The binder covers a largely hydrophobic surface on the bacterial recombination protein RecR. One side of this surface is a helix that presents valine, alanine and leucine side chains beside a glutamate, and the other is a loop rich in leucine and proline. All structures and binding effects described here come from computation, and none has been measured in the laboratory.

The target sequence is: MKNGYALPIQNLIRELGRLPGIGEKTAARLAMFLLRCPEEDALRLAESVVEVKRRIRLCTACFHLAEGDLCEICQNPSRDRGIVCVVEDPDSLLAIEESGTYRGLYHVLHGVLAPLDGIGPEDLKIRELLERVDQGTVQEIILATNPTVQGEATALLIMKMLGDRGVRVTRIAQGMPVGGDLKYTDRMTLAKSIECRRCM

The starting design, an 85-residue minibinder, is: DEDDIRRELRRMIDMFEAILRKQKRKDRGDPKEVWMLELLEIVVIVLRKMLHQDDDDGGHDGIDFIVDYVRKIDNFIRRMVRERQ

This is the structural model for those sequences.
């Protein structure tokens, strides 16, 4: 019949188990932690989940995560509005921001082409990117999708769709991070670094 | 050996391009299927480019993900051709 837990505990375990990477044993362990912790701490977690769902939406300009109509990057007047870096997802945006070197704006596609999975250009924010370029303020598009088959295919499609719009299109370079260690660098990054080697 | 694998991958990519071109000429009624074939052609172009770049590296382990994706396309194309007969 049941796993020996009262119904409210069973419900919590089930809901936690819906999360990616959370199995039944982990969900039960988390549920028991929440049961035993102070009520204030459990309420704070619950309120955080609700707050994320209620207050986070997509930036109307770049489709990054935002609380209002525009994300903090698009609102920042010191950003170079003539350069747009196209990324697959918000995590990629944050990674580039972490580098501290990029001063332009972003455009978040929220995915990549995956024709074998039925994901095409209409499932991504590509049309919105083309409309943004057609407004005439964008001078350069940096295609910063990941160096995977799907990410490269997405970059190639966007380049073809941008066609004759008079915008400069560049592709993010692939190479080892400065200060990186060869033995800890992923295999594709290392391969591209050697491939793109230059004479000294 | 890796030279044999690369040769076979190149042959399969050539075959994919030919099959996809032929299937596009047949399919005039369903916009979604025409669109799917065009996207697959783009993917095949990317695979060819990546394989060519890997050849210049002298057989780097990066070829494994190319093999995996080529298998997925092969399975899809074989199913598609069978269903259209």
């Amino acid at each position: 019949m049941k796993n020996g837990y009262a119904l409210p505990i069973q419900n919590l375990i089930r809901e936690l188990g819906r999360l990616p990477g959370i199995g039944e044993k982990t969900a039960a362990r988390l549920a028991m932690f929440l049961l035993r912790c102070p009520e204030e701490d459990a309420l704070r977690l619950a309120e955080s989940v609700v707050e994320v769902k209620r207050r986070i939406r997509l930036c109307t300009a770049c489709f990054h995560l935002a609380e209002g109509d525009l994300c903090e990057i698009c609102q920042n007047p010191s950003r170079d509005r003539g350069i747009v870096c196209v990324v697959e997802d918000p995590d990629s945006l944050l990674a580039i921001e972490e580098s501290g070197t990029y001063r332009g704006l972003y455009h978040v596609l929220h995915g990549v082409l995956a024709p074998l999975d039925g994901i095409g250009p209409e499932d991504l924010k590509i049309r919105e990117l083309l409309e943004r370029v057609d407004q005439g303020t964008v001078q350069e598009i940096i295609l910063a999708t990941n160096p995977t088959v799907q990410g490269e295919a997405t970059a190639l499609l966007i380049m073809k769709m941008l066609g004759d719009r008079g915008v400069r299109v560049t592709r993010i370079a692939q190479g080892m991070p400065v200060g990186g260690d060869l033995k800890y660098t992923d295999r594709m990054t290392l391969a591209k670094s050697i491939e793109c080697r230059r004479c000294m | 050996d890796e030279d044999d694998i690369r040769r076979e991958l190149r042959r399969m990519i050539d075959m994919f391009e030919a099959i996809l071109r032929k299937q596009k000429r047949k399919d005039r009624g369903d916009p979604k299927e025409v669109w799917m074939l065009e996207l697959l052609e783009i993917v095949v172009i990317v695979l060819r480019k990546m394989l060519h770049q890997d050849d210049d590296d002298g057989g780097h382990d990066g070829i494994d993900f190319i093999v995996d994706y080529v298998r997925k396309i092969d399975n899809f194309i074989r199913r598609m051709v069978r269903e259209r007969q």

The binder's second helix makes most of the starting interface. Its Trp35, Met36, Leu39, Leu40 and Val43 lie along the target loop around Pro115, while its Ile42, Ile45, Val46, Leu47 and Met50 face the target helix from Val149 to Leu157. From the binder's third helix, Phe65 reaches the target's Val149, Phe76 reaches Leu116, and Tyr69 touches both. Each round makes its swaps in the best design so far and is judged against that design.

Round 1 makes the swap V46A, which is expected to enhance affinity. The binder's Val46 sits against the target's Val149, Glu152 and Ala153, and alanine keeps only Glu152 and Ala153. Nearby, the binder's Lys49 gains a salt bridge with Glu152, while its Leu40 loosens from Pro115 and its Ile42 from Leu156. A plausible reading is that the branched valine crowds the target helix, and a lone methyl group lets the two helices settle together. V46A is carried forward.

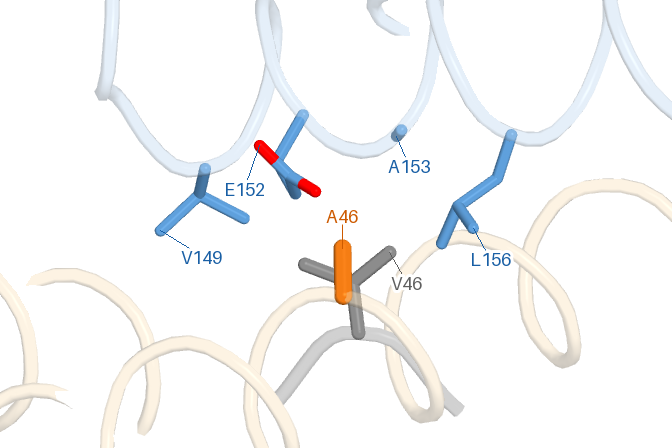
V46A beside the target's Val149, Glu152, Ala153 and Leu156, with the old side chain in gray, the new one in orange and target residues in blue. Only one of the repeated predictions is pictured each time, with dashes for its possible hydrogen bonds; some don't hold up in repeat predictions, and the text doesn't count them.

Round 2 tries E8R+Y69K, and the pair is expected to reduce affinity sharply. The variant cannot be placed reliably on the target. The binder's Glu8, in the first helix, has no lasting target contact to lose, whereas its Tyr69 spans the target's Leu116, Val149 and Gln150. Putting a charge in place of a ring among those mostly nonpolar groups is the likelier problem, though the swaps are not tested separately.

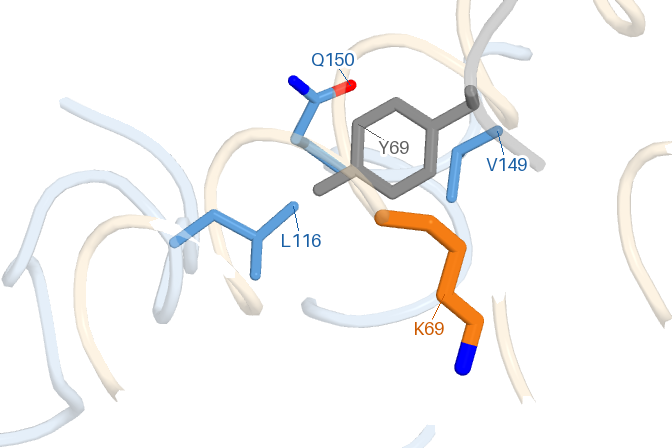
Y69K, laid onto the earlier design's pose, with the target's Leu116, Val149 and Gln150.

In round 3, A46M+M50Q is expected to reduce affinity greatly, and again no dependable binding arrangement emerges. Methionine needs far more room than the binder's Ala46 occupies against the target's Glu152 and Ala153. Glutamine puts a polar amide where the binder's Met50 lies over Thr148, Val149 and Glu152. Either change could be responsible.

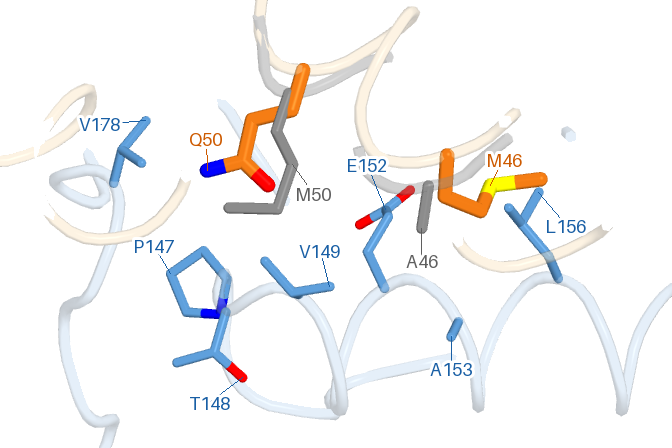
A46M+M50Q, laid onto the earlier design's pose, with the target's Pro147, Thr148, Val149, Glu152, Ala153, Leu156 and Val178.

Round 4 brings K49P+I73L, with a large expected reduction in affinity. The binder's position 49 loses all steady contact, including its salt bridge to the target's Glu152. Leu73 meets the target's Leu116 more fully than Ile73 does, but the binder's Met36 leaves Pro115 and its Tyr69 leaves Gln150. Proline cannot donate a backbone hydrogen bond, so a distorted second helix is a reasonable, unproven explanation.

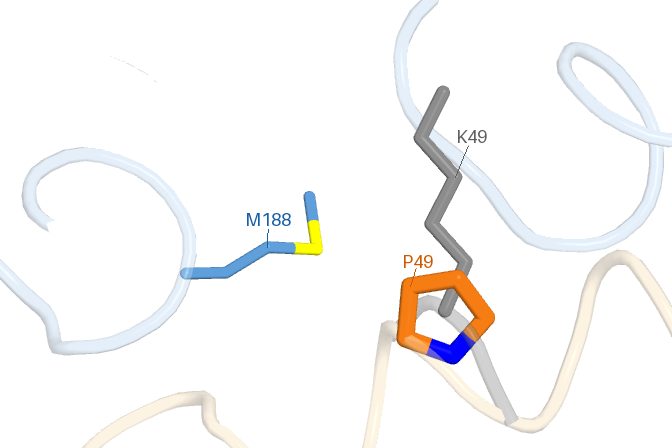
K49P, with the old binder laid onto the new pose and the target's Met188 drawn.

Round 5 tests Y69W, which is expected to leave affinity about the same. Tryptophan keeps the tyrosine's contacts with the target's Val149 and Gln150 but gives up Leu116, which the binder's Leu40 now picks up. The site appears to accept a larger ring without rewarding it. Tyrosine stays.

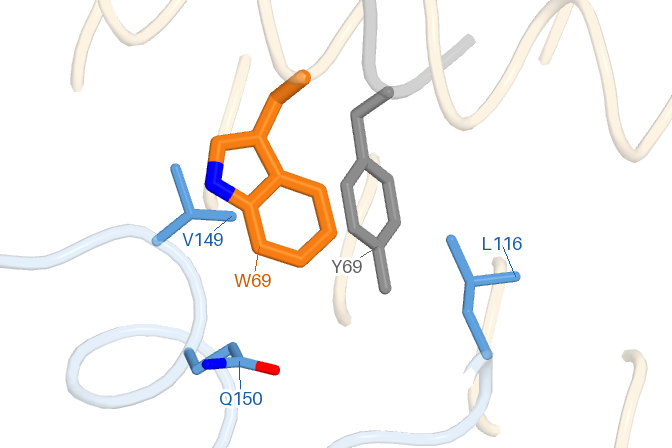
Y69W with the target's Leu116, Val149 and Gln150.

The swaps in round 6 are A46R+I73H, and they are expected to reduce affinity severely. The modelling finds no convincing placement for this binder. Arginine might seem a good partner for the target's Glu152, but the binder's position 46 also faces Ala153 at close range, probably leaving little space for a long charged chain. Histidine adds polarity where the binder's Ile73 grazes Leu116, so the loss cannot be assigned to one swap.

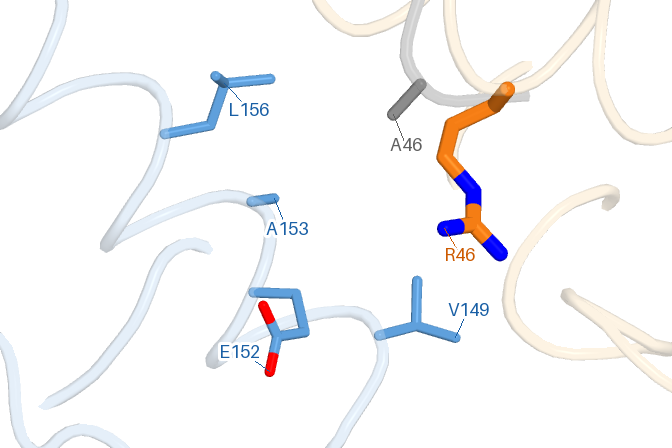
A46R with the target's Val149, Glu152, Ala153 and Leu156.

Round 7 combines L40Y+Y69F, for which a steep reduction in affinity is expected. There is no trustworthy complex from which to read new contacts. The binder's Leu40 only brushes the target's Pro115 and Leu116, and a tyrosine ring may be too bulky beside that loop. At position 69, phenylalanine keeps the ring and drops the hydroxyl. That looks the milder change, but this round cannot clear it.

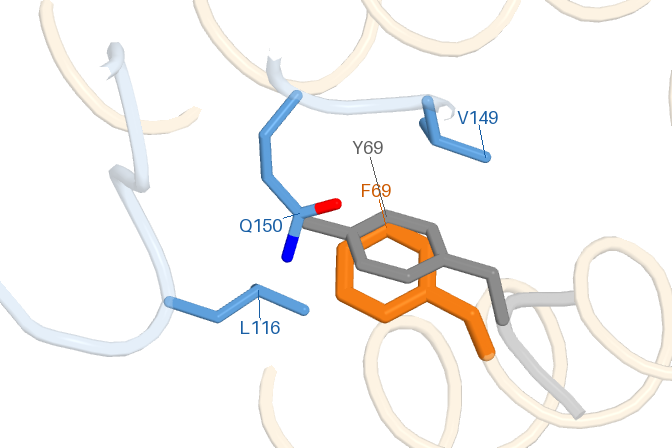
Y69F, laid onto the earlier design's pose, with the target's Leu116, Val149 and Gln150.

In round 8, the single swap M50Y is expected to reduce affinity. The binder's Met50 covers the target's Thr148, Val149 and Glu152, whereas tyrosine reaches Pro147 and Thr148 and abandons the helix residues. Contact with the target's Leu116 also passes from the binder's Tyr69 to its Leu40. Flexible methionine seems to follow the start of the target helix in a way that a rigid ring cannot.

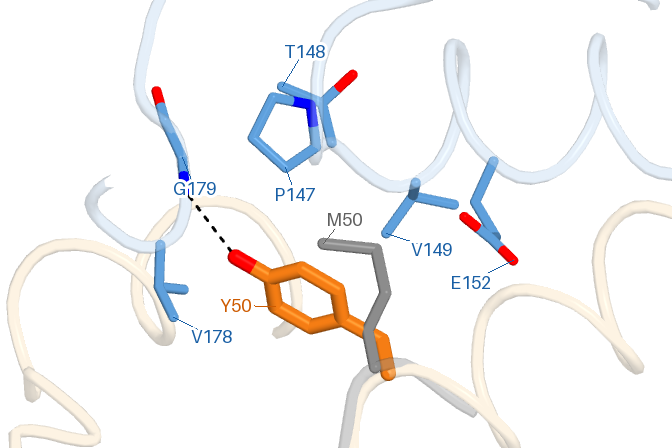
M50Y with the target's Pro147, Thr148, Val149, Glu152, Val178 and Gly179.

Round 9 makes K49I, with no real change in affinity expected. Isoleucine gives up the salt bridge but still touches the target's Glu152 and adds Leu156, which the binder's Ile42 also regains. Hydrophobic contact apparently makes up for the charge pair. This suggests that the lost salt bridge alone does not account for round 4. Lysine is retained.

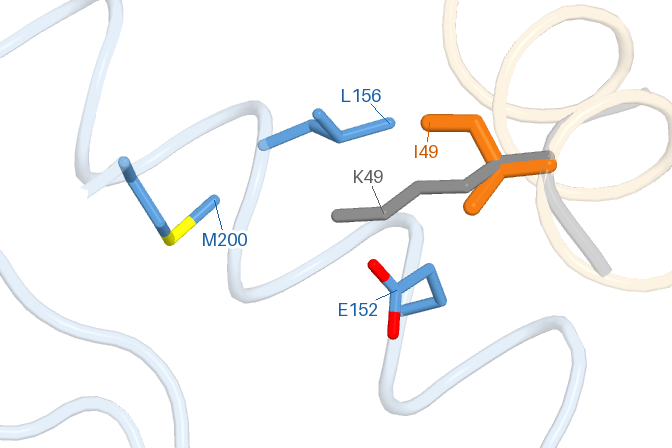
K49I with the target's Glu152, Leu156 and Met200.

Round 10 introduces I42W, which is expected to reduce affinity. The binder's Ile42 rests on the target's Ala153 and Leu157, while tryptophan leaves Ala153 and spreads over Leu156, Leu157 and Lys160. The binder's Trp35 gains Ile119 and its Leu40 gains Pro115, but its Leu39 loses Leu113. The large ring probably trades a close fit for a broader, shallower one, a reminder that touching more surface need not help.

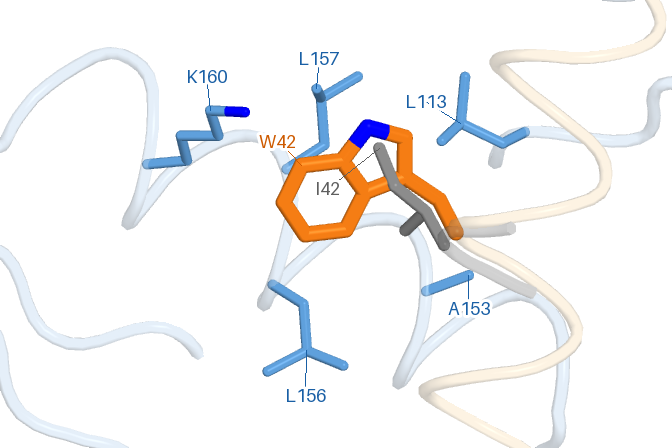
I42W with the target's Leu113, Ala153, Leu156, Leu157 and Lys160.

For round 11, M36Q+L39I is expected to leave affinity essentially unchanged. The binder's Gln36 replaces methionine's nonpolar contact with a hydrogen bond to the backbone of the target's Pro115. Ile39 keeps leucine's contacts with Leu113, Pro115 and Pro121 and adds Leu157. The binder's Trp35 also gains Gly118 and Ile119, and its Leu40 gains Pro115. The contacts do not explain why these additions bring no benefit, and neither swap is kept.

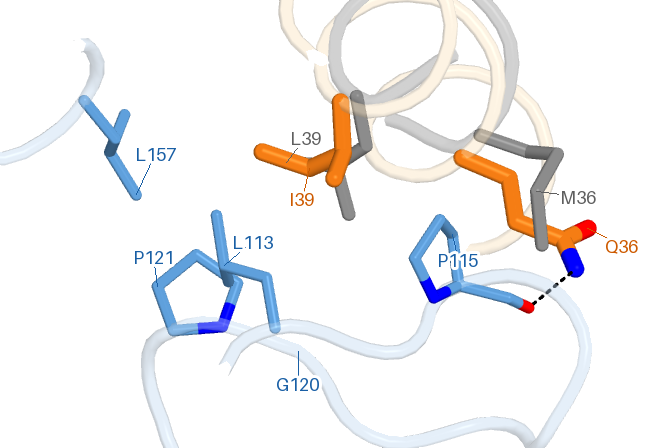
M36Q+L39I with the target's Leu113, Pro115, Gly120, Pro121 and Leu157.

Round 12 pairs M36R+L40V, and this is expected to enhance affinity. The binder's Arg36 gives up methionine's contact with the target's Pro115, while Val40 sits firmly against Pro115 and Leu116, which leucine only skims. Elsewhere the binder's Leu39 gains Leu157, its Val43 gains Ala153, and its Lys72 forms a salt bridge with Asp117. A shorter side chain at position 40 may let the binder sit closer to the loop, but the credit belongs to the pair. Both swaps join V46A in the best design so far.

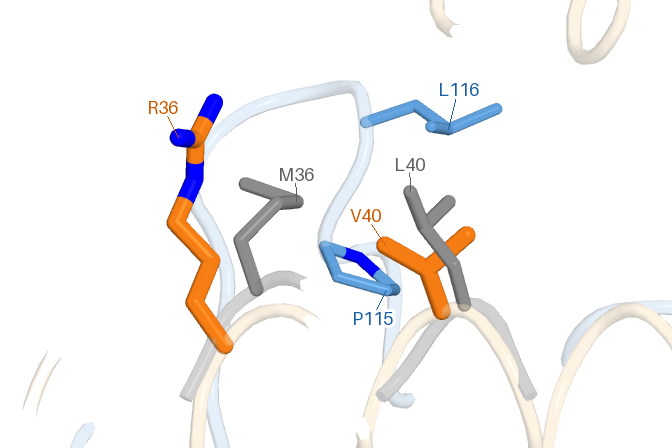
M36R+L40V with the target's Pro115 and Leu116.

In round 13, F76V is expected to reduce affinity. Valine still reaches the target's Leu116, and the binder's Tyr69 gains a hydrogen bond to Gln150. However, the binder's Val40 loses Pro115 and its Val43 loses Ala153. The phenylalanine ring may both cover Leu116 better and help hold the neighboring helix in place.

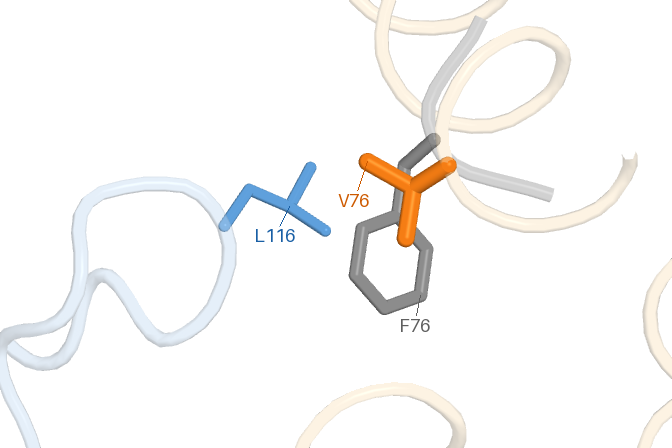
F76V with the target's Leu116.

Round 14 tries K49R+G59Q, and affinity is expected to hold about level. The binder's Arg49 preserves the salt bridge with the target's Glu152 and leans on Leu156, while its Val43 slips off Ala153. Position 59, in a binder loop, has no steady target contact as either glycine or glutamine. Arginine seems to do much the same job as lysine, and the pair is not adopted.

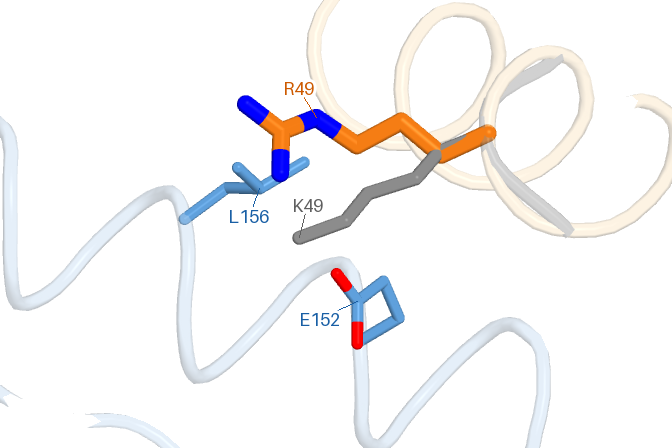
K49R with the target's Glu152 and Leu156.

With I42L+K49R in round 15, little change in affinity is expected. The binder's Leu42 keeps the target's Leu157 but loses Ala153, and Arg49 maintains the bridge to Glu152. The binder's Trp35 takes over from its Leu39 at Leu157, while its Val43 loses Ala153 and its Met50 loses Glu152. An aliphatic side chain of the same size appears adequate at position 42, despite this reshuffling. The best design so far stands.

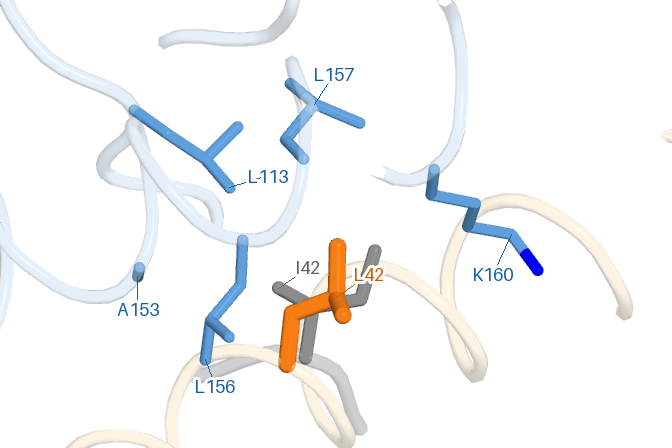
I42L with the target's Leu113, Ala153, Leu156, Leu157 and Lys160.

Round 16 tests I42A+K49R, which is expected to reduce affinity heavily. The binder's Ala42 loses isoleucine's hold on the target's Ala153 and Leu157, making only glancing contact with Leu113, Ala153 and Leu156. Arg49 still pairs with Glu152 and touches Leu156, the binder's Tyr69 gains a hydrogen bond to Gln150, and its Met50 loses Glu152. This variant differs from that of round 15 only at position 42, which points to the alanine, probably because it leaves a hydrophobic gap unfilled.

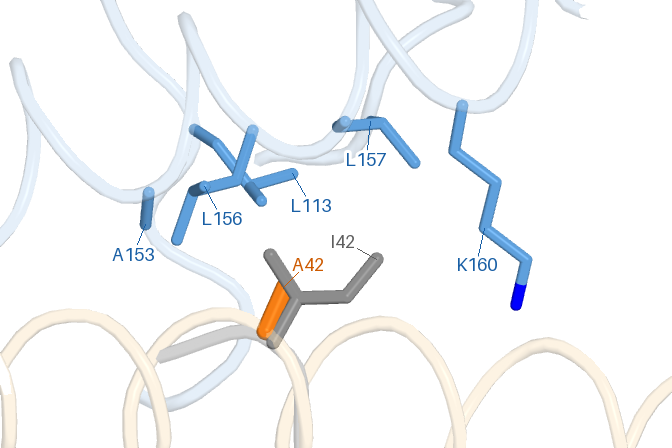
I42A with the target's Leu113, Ala153, Leu156, Leu157 and Lys160.

The best design overall is the one from round 12, carrying M36R+L40V+V46A. It is expected to have much higher affinity than the starting design, and its interface is predicted with confidence.

Its sequence is: DEDDIRRELRRMIDMFEAILRKQKRKDRGDPKEVWRLELVEIVVIALRKMLHQDDDDGGHDGIDFIVDYVRKIDNFIRRMVRERQ

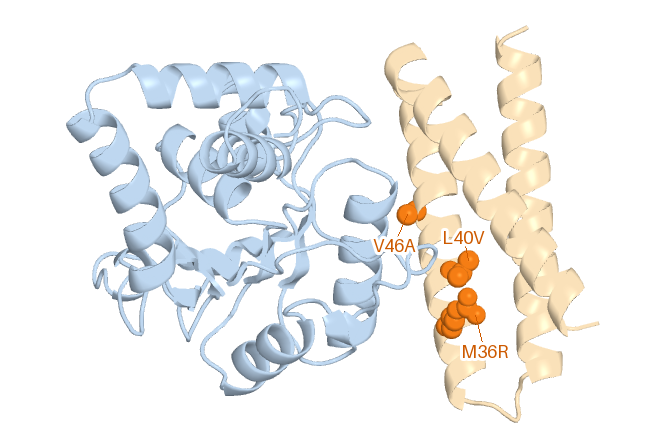
The whole final complex, with the target in pale blue, the binder in pale orange and the side chains that differ from the start as orange spheres.

Against this surface of RecR, the predictions favor a hydrophobic helix face whose side chains are sized to fit. Facing the target helix, they favor a small alanine at binder position 46 beside Glu152 and Ala153, isoleucine or leucine at 42 against Leu157, and a flexible methionine at 50 over Thr148 and Val149. Position 49 is more permissive, accepting lysine or arginine paired with Glu152, or isoleucine against Leu156.

Facing the target loop, the predictions favor a compact valine at binder position 40 together with arginine at 36, supported by the aliphatic Leu39 and Val43 around the target's Pro115. On the binder's third helix they favor tyrosine or tryptophan at 69 near Val149 and Gln150, and phenylalanine at 76 over Leu116, with Lys72 modelled in a salt bridge to Asp117.

The clearest things to avoid are bulky rings at binder positions 42 and 50 and shrinking the side chains at 42 and 76. On the weaker evidence of paired swaps, the predictions also disfavor long side chains at 46, tyrosine at 40, lysine at 69 and proline within the binding helix.